# A nanobody at the surface of a Moritella STAS/SEC14 protein

The target, a STAS/SEC14 domain-containing protein from Moritella (possibly one domain of it): MITIINLSEANLFINLSKTITHSDYENVLEPVINDILKQHSQINVCVIFADDFSGLEFHALIDDAMMGIKYWQYWHKIALVSEPKWLHSIATAIEAINPITVETFSTILQAELWFNEEEYF

The starting binder, a nanobody (VHH): QVQLQESGGGLVQAGGSLRLTCALSERISSISILGWFRQPPGKEREFVAFLSVSDGSTHYTDSVKGRFTISRDNAENTLYLQMNSLKTEDTAVYYCAAIRDGGIYAMFGGVYWGQGTQVTVSS

Predicted structure:
């Protein structure tokens, strides 16, 4: 299940719990991304992994890949919070696509501060 | 870093067949999902077929069901796309793809891509 935890300007915070479905992409994630893109040219995404997160159903893997093809140019900062150990090689795969910056954090607050770094300087 | 290299593209008449091959730099057993995408002329890249390495399950886009078959050879470290009953709308650059994990990261660019191979179907 994908749930929207918070959205502030172009900073999107999503929680992943249990198994991610096709409906999560079609009815939750893509609509909110399209709404952000009405007013912004870049998106920061914080992905929070719940303890019960177990992966994607097979159709959701297709949706996830299609989201990458469709929206790749809009991603700017990607924050990963509480990433499961079984996903440990993922940051390397993401870094193959510049100019996306990926960082891992222990808390949502750290990710939020990172998204707003330039506003404090 | 997984490297992918496609081959087997070319020019074929409608109703004909082609077999695409994708060589991987790593063992297939280290990959979660293998797939084929295509980019038709003047269009965006679109999904063609996926294969789950763990259970061998497959999924196809509707326009290729019954005509295309995704398969693999673990000993040769290769992914295949058998394309039968080809139509002019199958004309595209075909890309093989690998997703190392079953996570959400393909949307952020966590997909390893080949260079692409041109398939042209003439009427």
């Amino acid at each position: 299940m994908i749930t929207i935890i918070n959205l502030s300007e172009a900073n999107l915070f999503i929680n992943l719990s249990k198994t991610i479905t096709h409906s999560d992409y079609e009815n939750v994630l893509e609509p909110v991304i399209n709404d952000i893109l009405k007013q912004h040219s870049q998106i920061n995404v914080c992905v929070i992994f719940a303890d019960d997160f177990s992966g994607l159903e097979f159709h959701a893997l297709i949706d996830d890949a299609m989201m990458g093809i469709k929206y790749w140019q809009y991603w700017h900062k990607i924050a990963l919070v509480s990433e499961p150990k079984w996903l440990h090689s993922i940051a390397t795969a993401i870094e193959a696509i510049n100019p996306i910056t990926v960082e891992t954090f222990s808390t949502i607050l750290q990710a939020e501060l990172w998204f707003n770094e330039e506003e404090y300087f | 870093q997984v490297q992918l290299q496609e081959s087997g593209g070319g020019l074929v008449q409608a109703g004909g067949s082609l077999r695409l091959t994708c060589a991987l730099s790593e063992r297939i057993s280290s990959i979660s999902i293998l797939g084929w995408f295509r980019q038709p002329p003047g269009k965006e890249r679109e999904f063609v077929a996926f294969l789950s390495v763990s259970d061998g399950s497959t999924h196809y886009t509707d326009s290729v069901k019954g005509r295309f078959t995704i398969s693999r050879d673990n000993a040769e470290n290769t992914l295949y796309l058998q394309m039968n009953s080809l139509k002019t709308e199958d004309t595209a650059v075909y890309y093989c793809a690998a997703i190392r994990d079953g996570g959400i990261y393909a949307m952020f660019g966590g997909v390893y891509w080949g260079q692409g191979t041109q398939v042209t179907v003439s009427s």

Residues are numbered sequentially along each chain, not by an antibody scheme. All structures and outcomes here come from computation, not from measured binding.

The site is largely hydrophobic. A helical stretch of the target presents Phe58, Leu61, Ile62, Met66 and Ile69 to the nanobody's CDR1, CDR2 and framework. CDR3 hydrogen-bonds through its backbone to the target's Asp64 and Trp75, and reaches the strand residues Leu16, Val45, Val47, Phe49 and Ile78. Each variant is made from the current lead and compared with it, beginning with the starting design.

## CDR3 and the neighbouring CDR2

D101Q changes a CDR3 aspartate that only grazes the target's Leu87 and Ile90. Predicted binding is greatly reduced. The glutamine finds no lasting partner, the pose shifts, and the binder's His59, Ile104 and Tyr105 lose contacts. The aspartate's charge or shorter reach may help position the loop.

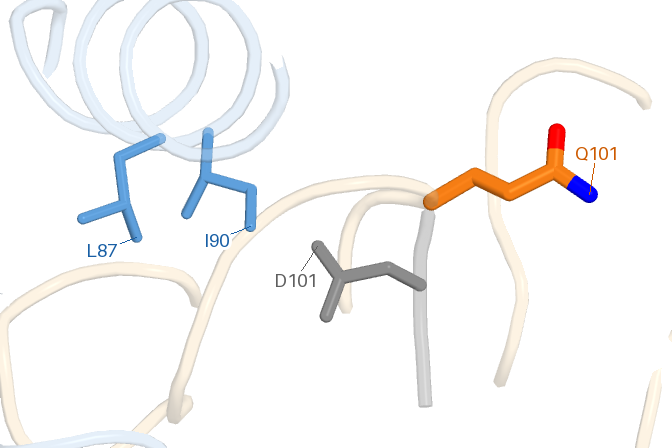
D101Q beside target Leu87 and Ile90, with the old side chain gray, the new one orange and target residues blue. Each close-up shows one of several predicted models, with close polar atoms joined by dashes; the text counts only contacts that most of the models share.

M107F replaces a CDR3 methionine that lies against the target's Leu29, Asp64, Met67 and Trp75, its backbone hydrogen-bonded to Asp64 and Trp75. The variant is a far poorer predicted binder. It cannot be placed reliably on the target, perhaps because a rigid ring cannot follow a space that suits a flexible chain.

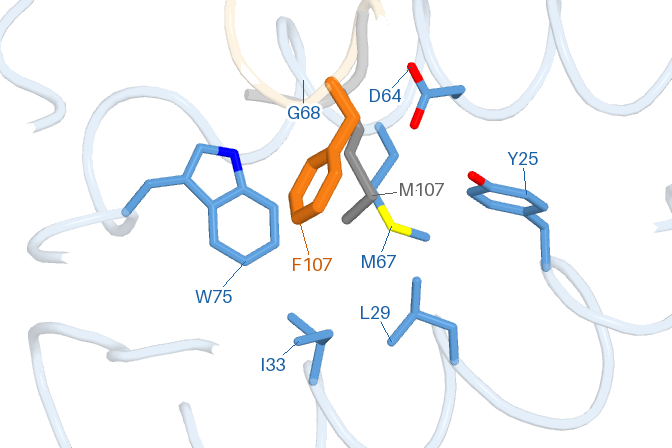
M107F among target residues including Leu29, Asp64, Met67 and Trp75.

In CDR2, L51I alters a leucine that just brushes the target's Phe58. Predicted binding is essentially unchanged, and the leucine stays. Isoleucine makes the same marginal contact, so moving the branch point probably matters little.

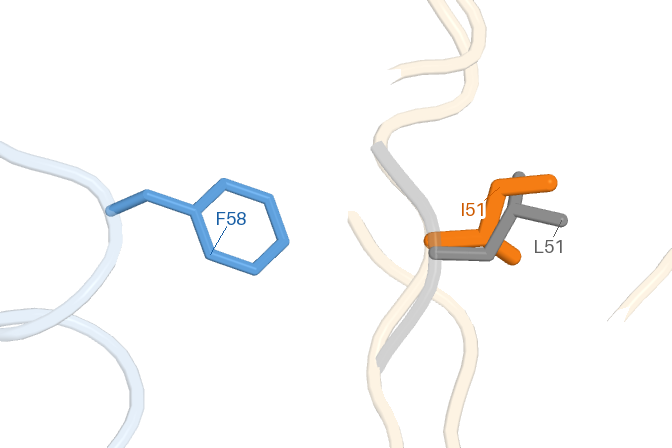
L51I next to target Phe58.

M107Y puts a phenol in place of the methionine held by the target's Leu29, Asp64, Met67 and Trp75. The mutation is computed to be strongly unfavorable. No dependable binding mode emerges. As with phenylalanine, the ring's shape is a likely obstacle, and the hydroxyl may be costly to bury.

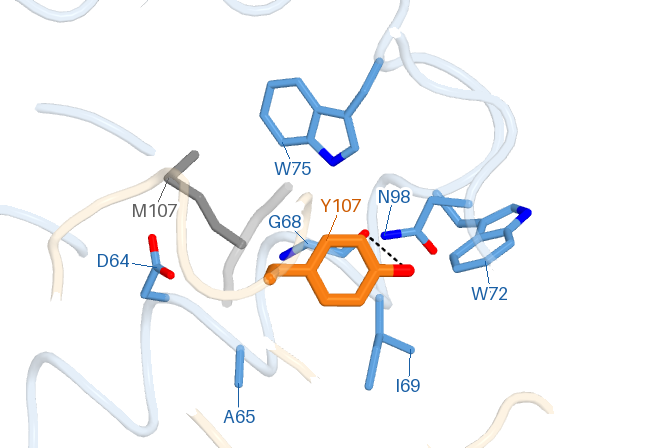
M107Y with target residues including Asp64, Ile69, Trp72 and Trp75.

G103Y adds a large side chain to a CDR3 glycine in faint contact with the target's Leu56, Leu61, Asp64 and Leu87. Predicted binding is reduced. The tyrosine does rest on Leu56 and Leu61, but accommodating its bulk may cost more than that packing returns.

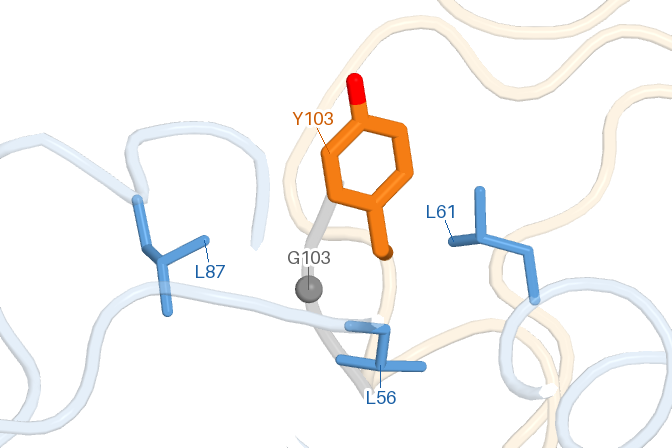
G103Y near target Leu56, Leu61 and Leu87.

## The middle of CDR3, between Asp64 and Ile90 of the target

Y105E exchanges a tyrosine that contacts the target's Phe49, Leu80, Leu87 and Ile90 and hydrogen-bonds to Glu83. This variant is a better predicted binder and becomes the current lead. Glu105 lies against the target's Ile90 and Ile94, presumably through its methylene groups.

Elsewhere, binder Asp101 gains a hydrogen bond to target Ser89, and binder Phe37 and Ile104 reach target Ala65 and Leu56, respectively, while binder Ile33 leaves target Phe58. Removing the ring may let the loop settle differently, outweighing the lost contacts.

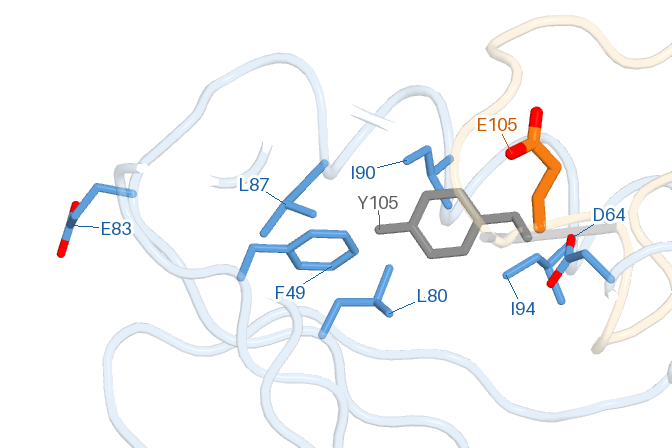
Y105E with target residues including Phe49, Glu83, Ile90 and Ile94.

A106V enlarges an alanine that sits against the target's Asp64 and Ala65, with a backbone hydrogen bond to Asp64. Predicted binding is sharply reduced. Valine touches the same residues, but that bond disappears, as does the backbone-to-backbone bond between binder Met107 and target Asp64. Binder Asp101 and Ile104 also part from target Ile90 and Leu56. The extra methyl groups probably push the loop off the helix.

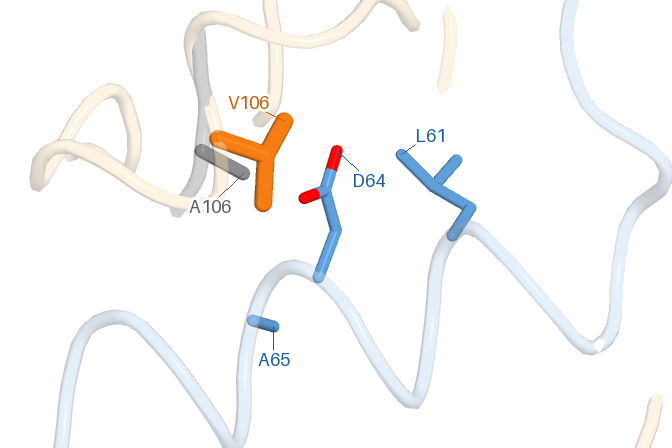
A106V against target Leu61, Asp64 and Ala65.

M107N substitutes a short amide for the methionine that meets the target's Leu29, Asp64, Met67 and Trp75. The result is a much poorer predicted binder. Its placement is too uncertain to assign contacts. Taken with the aromatic replacements, this suggests that the position needs a chain that is long, flexible and nonpolar.

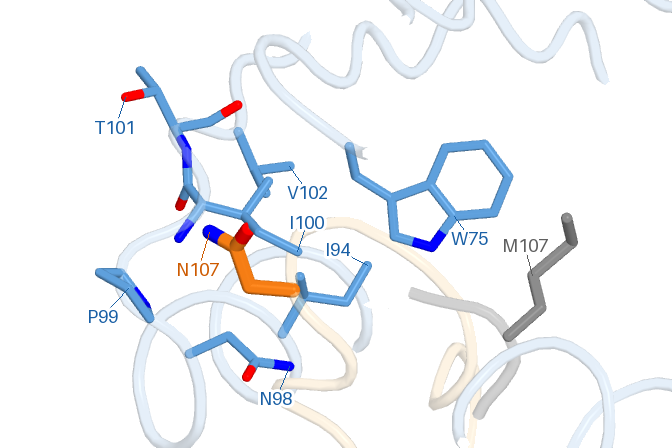
M107N, overlaid on the earlier design's pose, with target residues including Trp75, Ile94 and Asn98.

## The flanks of CDR3

Y112W expands an aromatic residue that rests on the target's Ile97. The mutation is computed to be about neutral and is not carried forward. Tryptophan covers the target's Ala96 as well as Ile97, so a broader contact need not bring a predicted gain.

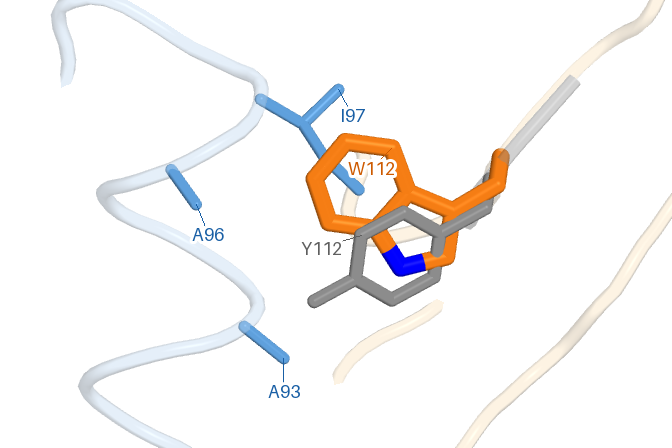
Y112W beside target Ala93, Ala96 and Ile97.

G102A adds a methyl group to a glycine that skims the target's Leu56 and Leu61. Predicted binding stays about the same, and the current lead keeps its glycine. Alanine is just as loosely engaged with both leucines, which suggests room for a methyl group but little for it to do.

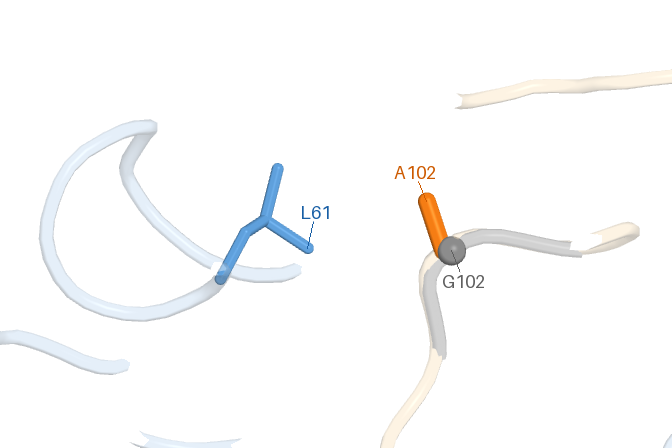
G102A near target Leu61.

V111Y replaces a valine in glancing contact with the target's Ile97. The variant is a poorer predicted binder. Tyrosine settles on target Ala65, which binder Phe37 no longer touches. Binder Phe50 loses target Leu61, binder Ile33 regains target Phe58, and binder Asp101 switches its hydrogen bond from target Ser89 to His88. The ring appears to compete with existing packing and rearrange the interface.

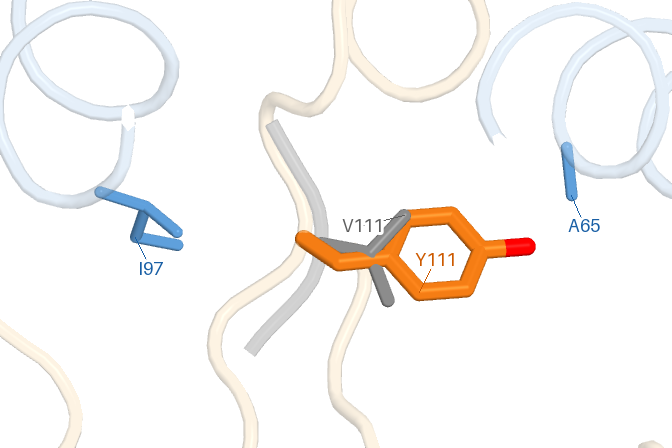
V111Y with target Ala65 and Ile97.

G109D places a carboxylate side chain on a glycine whose backbone hydrogen-bonds to the target's Asn98. This is computed to be highly unfavorable. The prediction yields no trustworthy complex. The loop may need glycine's conformational freedom here, or the charge may be poorly accommodated on so nonpolar a surface.

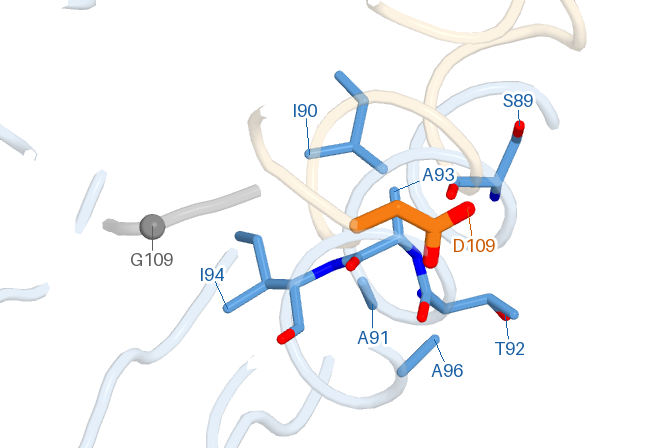
G109D, overlaid on the earlier design's pose, with target residues including Ile90, Ala93 and Ile94.

## CDR3 across the target's helices and strands

E105V trades the glutamate lying on the target's Ile90 and Ile94 for a small hydrophobic residue. Predicted binding is greatly reduced. Valine keeps both contacts and adds a backbone hydrogen bond to target Asp64, while binder Phe37 loses target Ala65. These modest changes do not explain so large a drop.

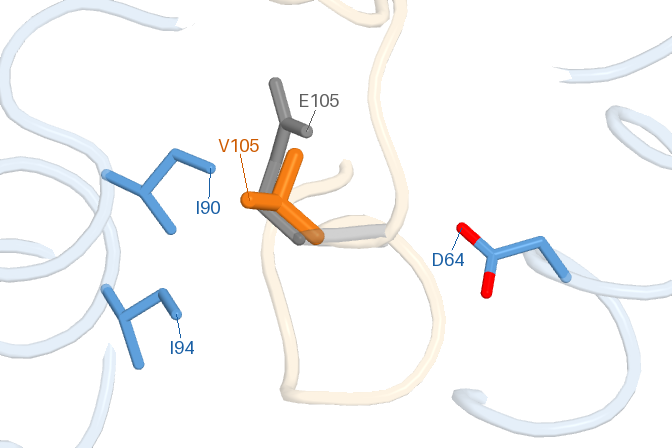
E105V with target Asp64, Ile90 and Ile94.

G103N introduces an amide at a glycine that now lightly touches the target's Leu56, Asp64 and Ile90. Predicted binding is improved, and the variant becomes the current lead. Asn103 fits against the target's Phe53, Trp86 and Ile90. Binder Ile33 recovers target Phe58, although binder Gly109 loses its bond to target Asn98.

A compact, flat amide can lie against aromatic rings and may fill a space too small for tyrosine. The comparison is imperfect, since G103Y is made with Tyr105 still in the binder.

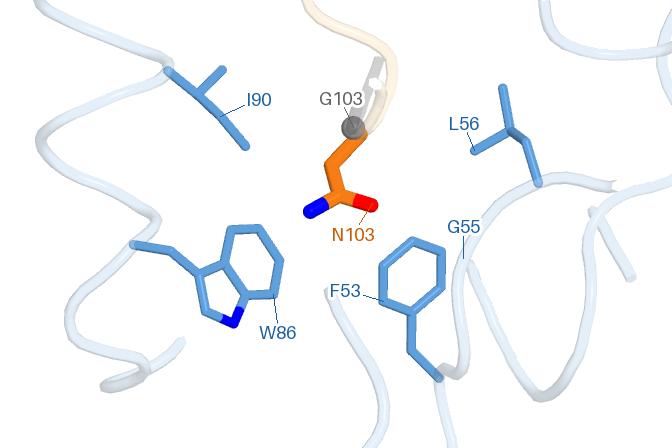
G103N among target Phe53, Gly55, Leu56, Trp86 and Ile90.

A106T changes the alanine that adjoins the target's Asp64 and Ala65 and bonds to Asp64 through its backbone. The variant is a far poorer predicted binder. Threonine preserves those contacts and adds hydrogen bonds to Asp64 and the Ala65 backbone, but binder Ile104 loses target Val47 and Leu56. Like valine, this β-branched residue seems to displace the neighbouring loop, at a cost the new bonds do not repay.

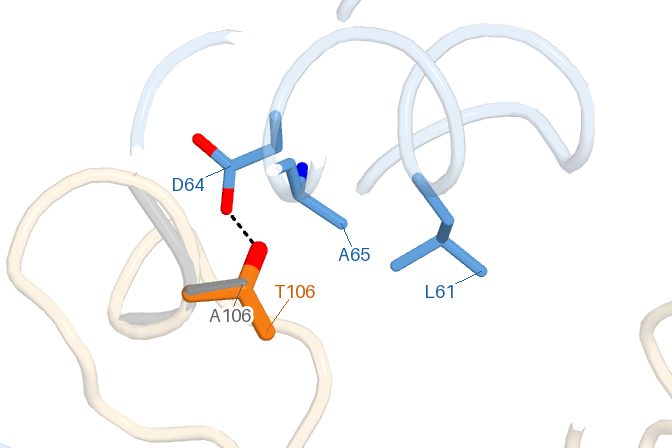
A106T against target Leu61, Asp64 and Ala65.

I104T puts a smaller, polar residue in place of an isoleucine nestled among the target's Leu16, Val47, Phe49 and Leu56. Predicted binding is severely reduced. The nanobody's position becomes uncertain. Threonine probably underfills this hydrophobic pocket and brings in a hydroxyl with no partner.

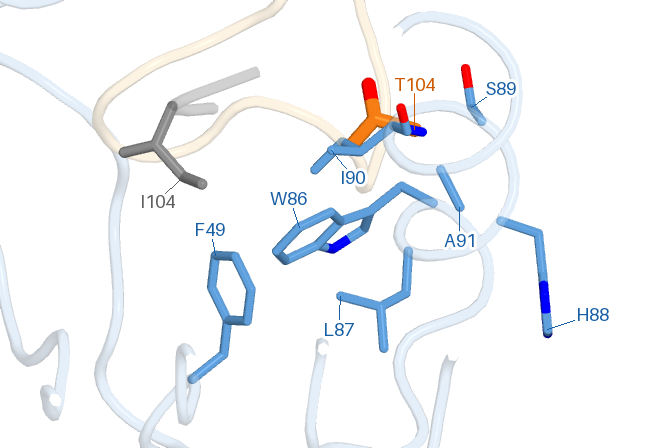
I104T, overlaid on the earlier design's pose, with target residues including Phe49, Trp86 and Ile90.

G110Y installs a ring at a glycine that passes close to the target's Ala93, Ile94 and Ile97 with little contact. The mutation is computed to be very unfavorable. No well-defined complex is predicted, possibly because the loop runs too near this helix to admit a large side chain.

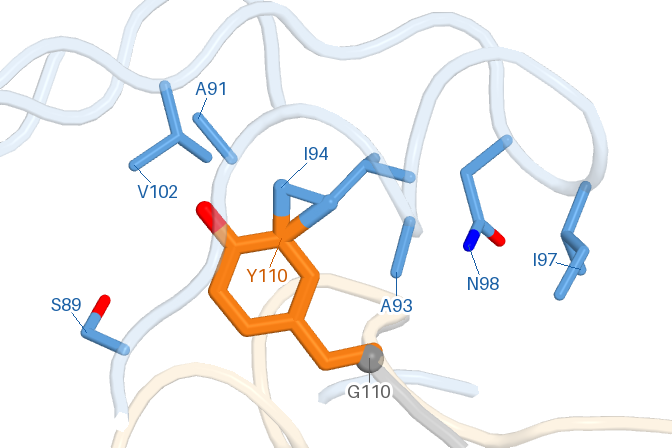
G110Y with target residues including Ala93, Ile94 and Ile97.

## The whole interface

The best design is Y105E+G103N, a far better predicted binder than the starting nanobody, with a confidently modelled interface.

Its sequence: QVQLQESGGGLVQAGGSLRLTCALSERISSISILGWFRQPPGKEREFVAFLSVSDGSTHYTDSVKGRFTISRDNAENTLYLQMNSLKTEDTAVYYCAAIRDGNIEAMFGGVYWGQGTQVTVSS

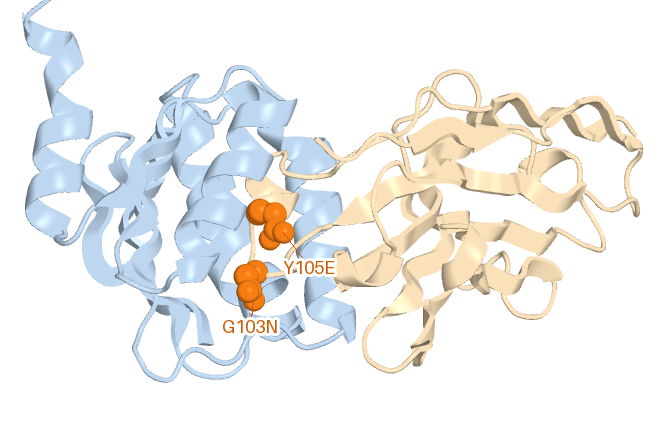
The final complex, with the target pale blue, the binder pale orange and the side chains changed by Y105E+G103N as orange spheres.

Against this target, the predictions favor a CDR3 that supplies well-fitted hydrophobic side chains. Binder Ile104 meets target Leu16, Val47, Phe49 and Leu56, and binder Met107 meets target Leu29, Met67 and Trp75. Polar replacements at either position, and rings at 107, are strongly disfavored. Between them, the small Ala106 appears to let the backbone bond to target Asp64 without disturbing that packing, and β-branching there is best avoided.

Binder Phe108 adds contacts with target Val45, Val47, Trp75, Ile78 and Ile94. The binder's Ile33, Phe37, Arg45, Phe47, Phe50, His59 and Trp113 form a largely aromatic surface over the target's helical stretch from Phe58 to Ile69. These positions are never mutated, so their roles rest on the modelled contacts alone.

Near the target's Ile90, the predictions favor particular polar residues in the binder: aspartate over glutamine at 101, asparagine over glycine at 103, and glutamate over tyrosine or valine at 105. They also favor keeping Gly109 and Gly110, and avoiding tyrosine at 103 and 111, while the conservative mutations at 51, 102 and 112 make little difference. Overall, predicted binding is best served by side chains that let the whole loop stay seated, since a new contact at one position can cost established packing at another.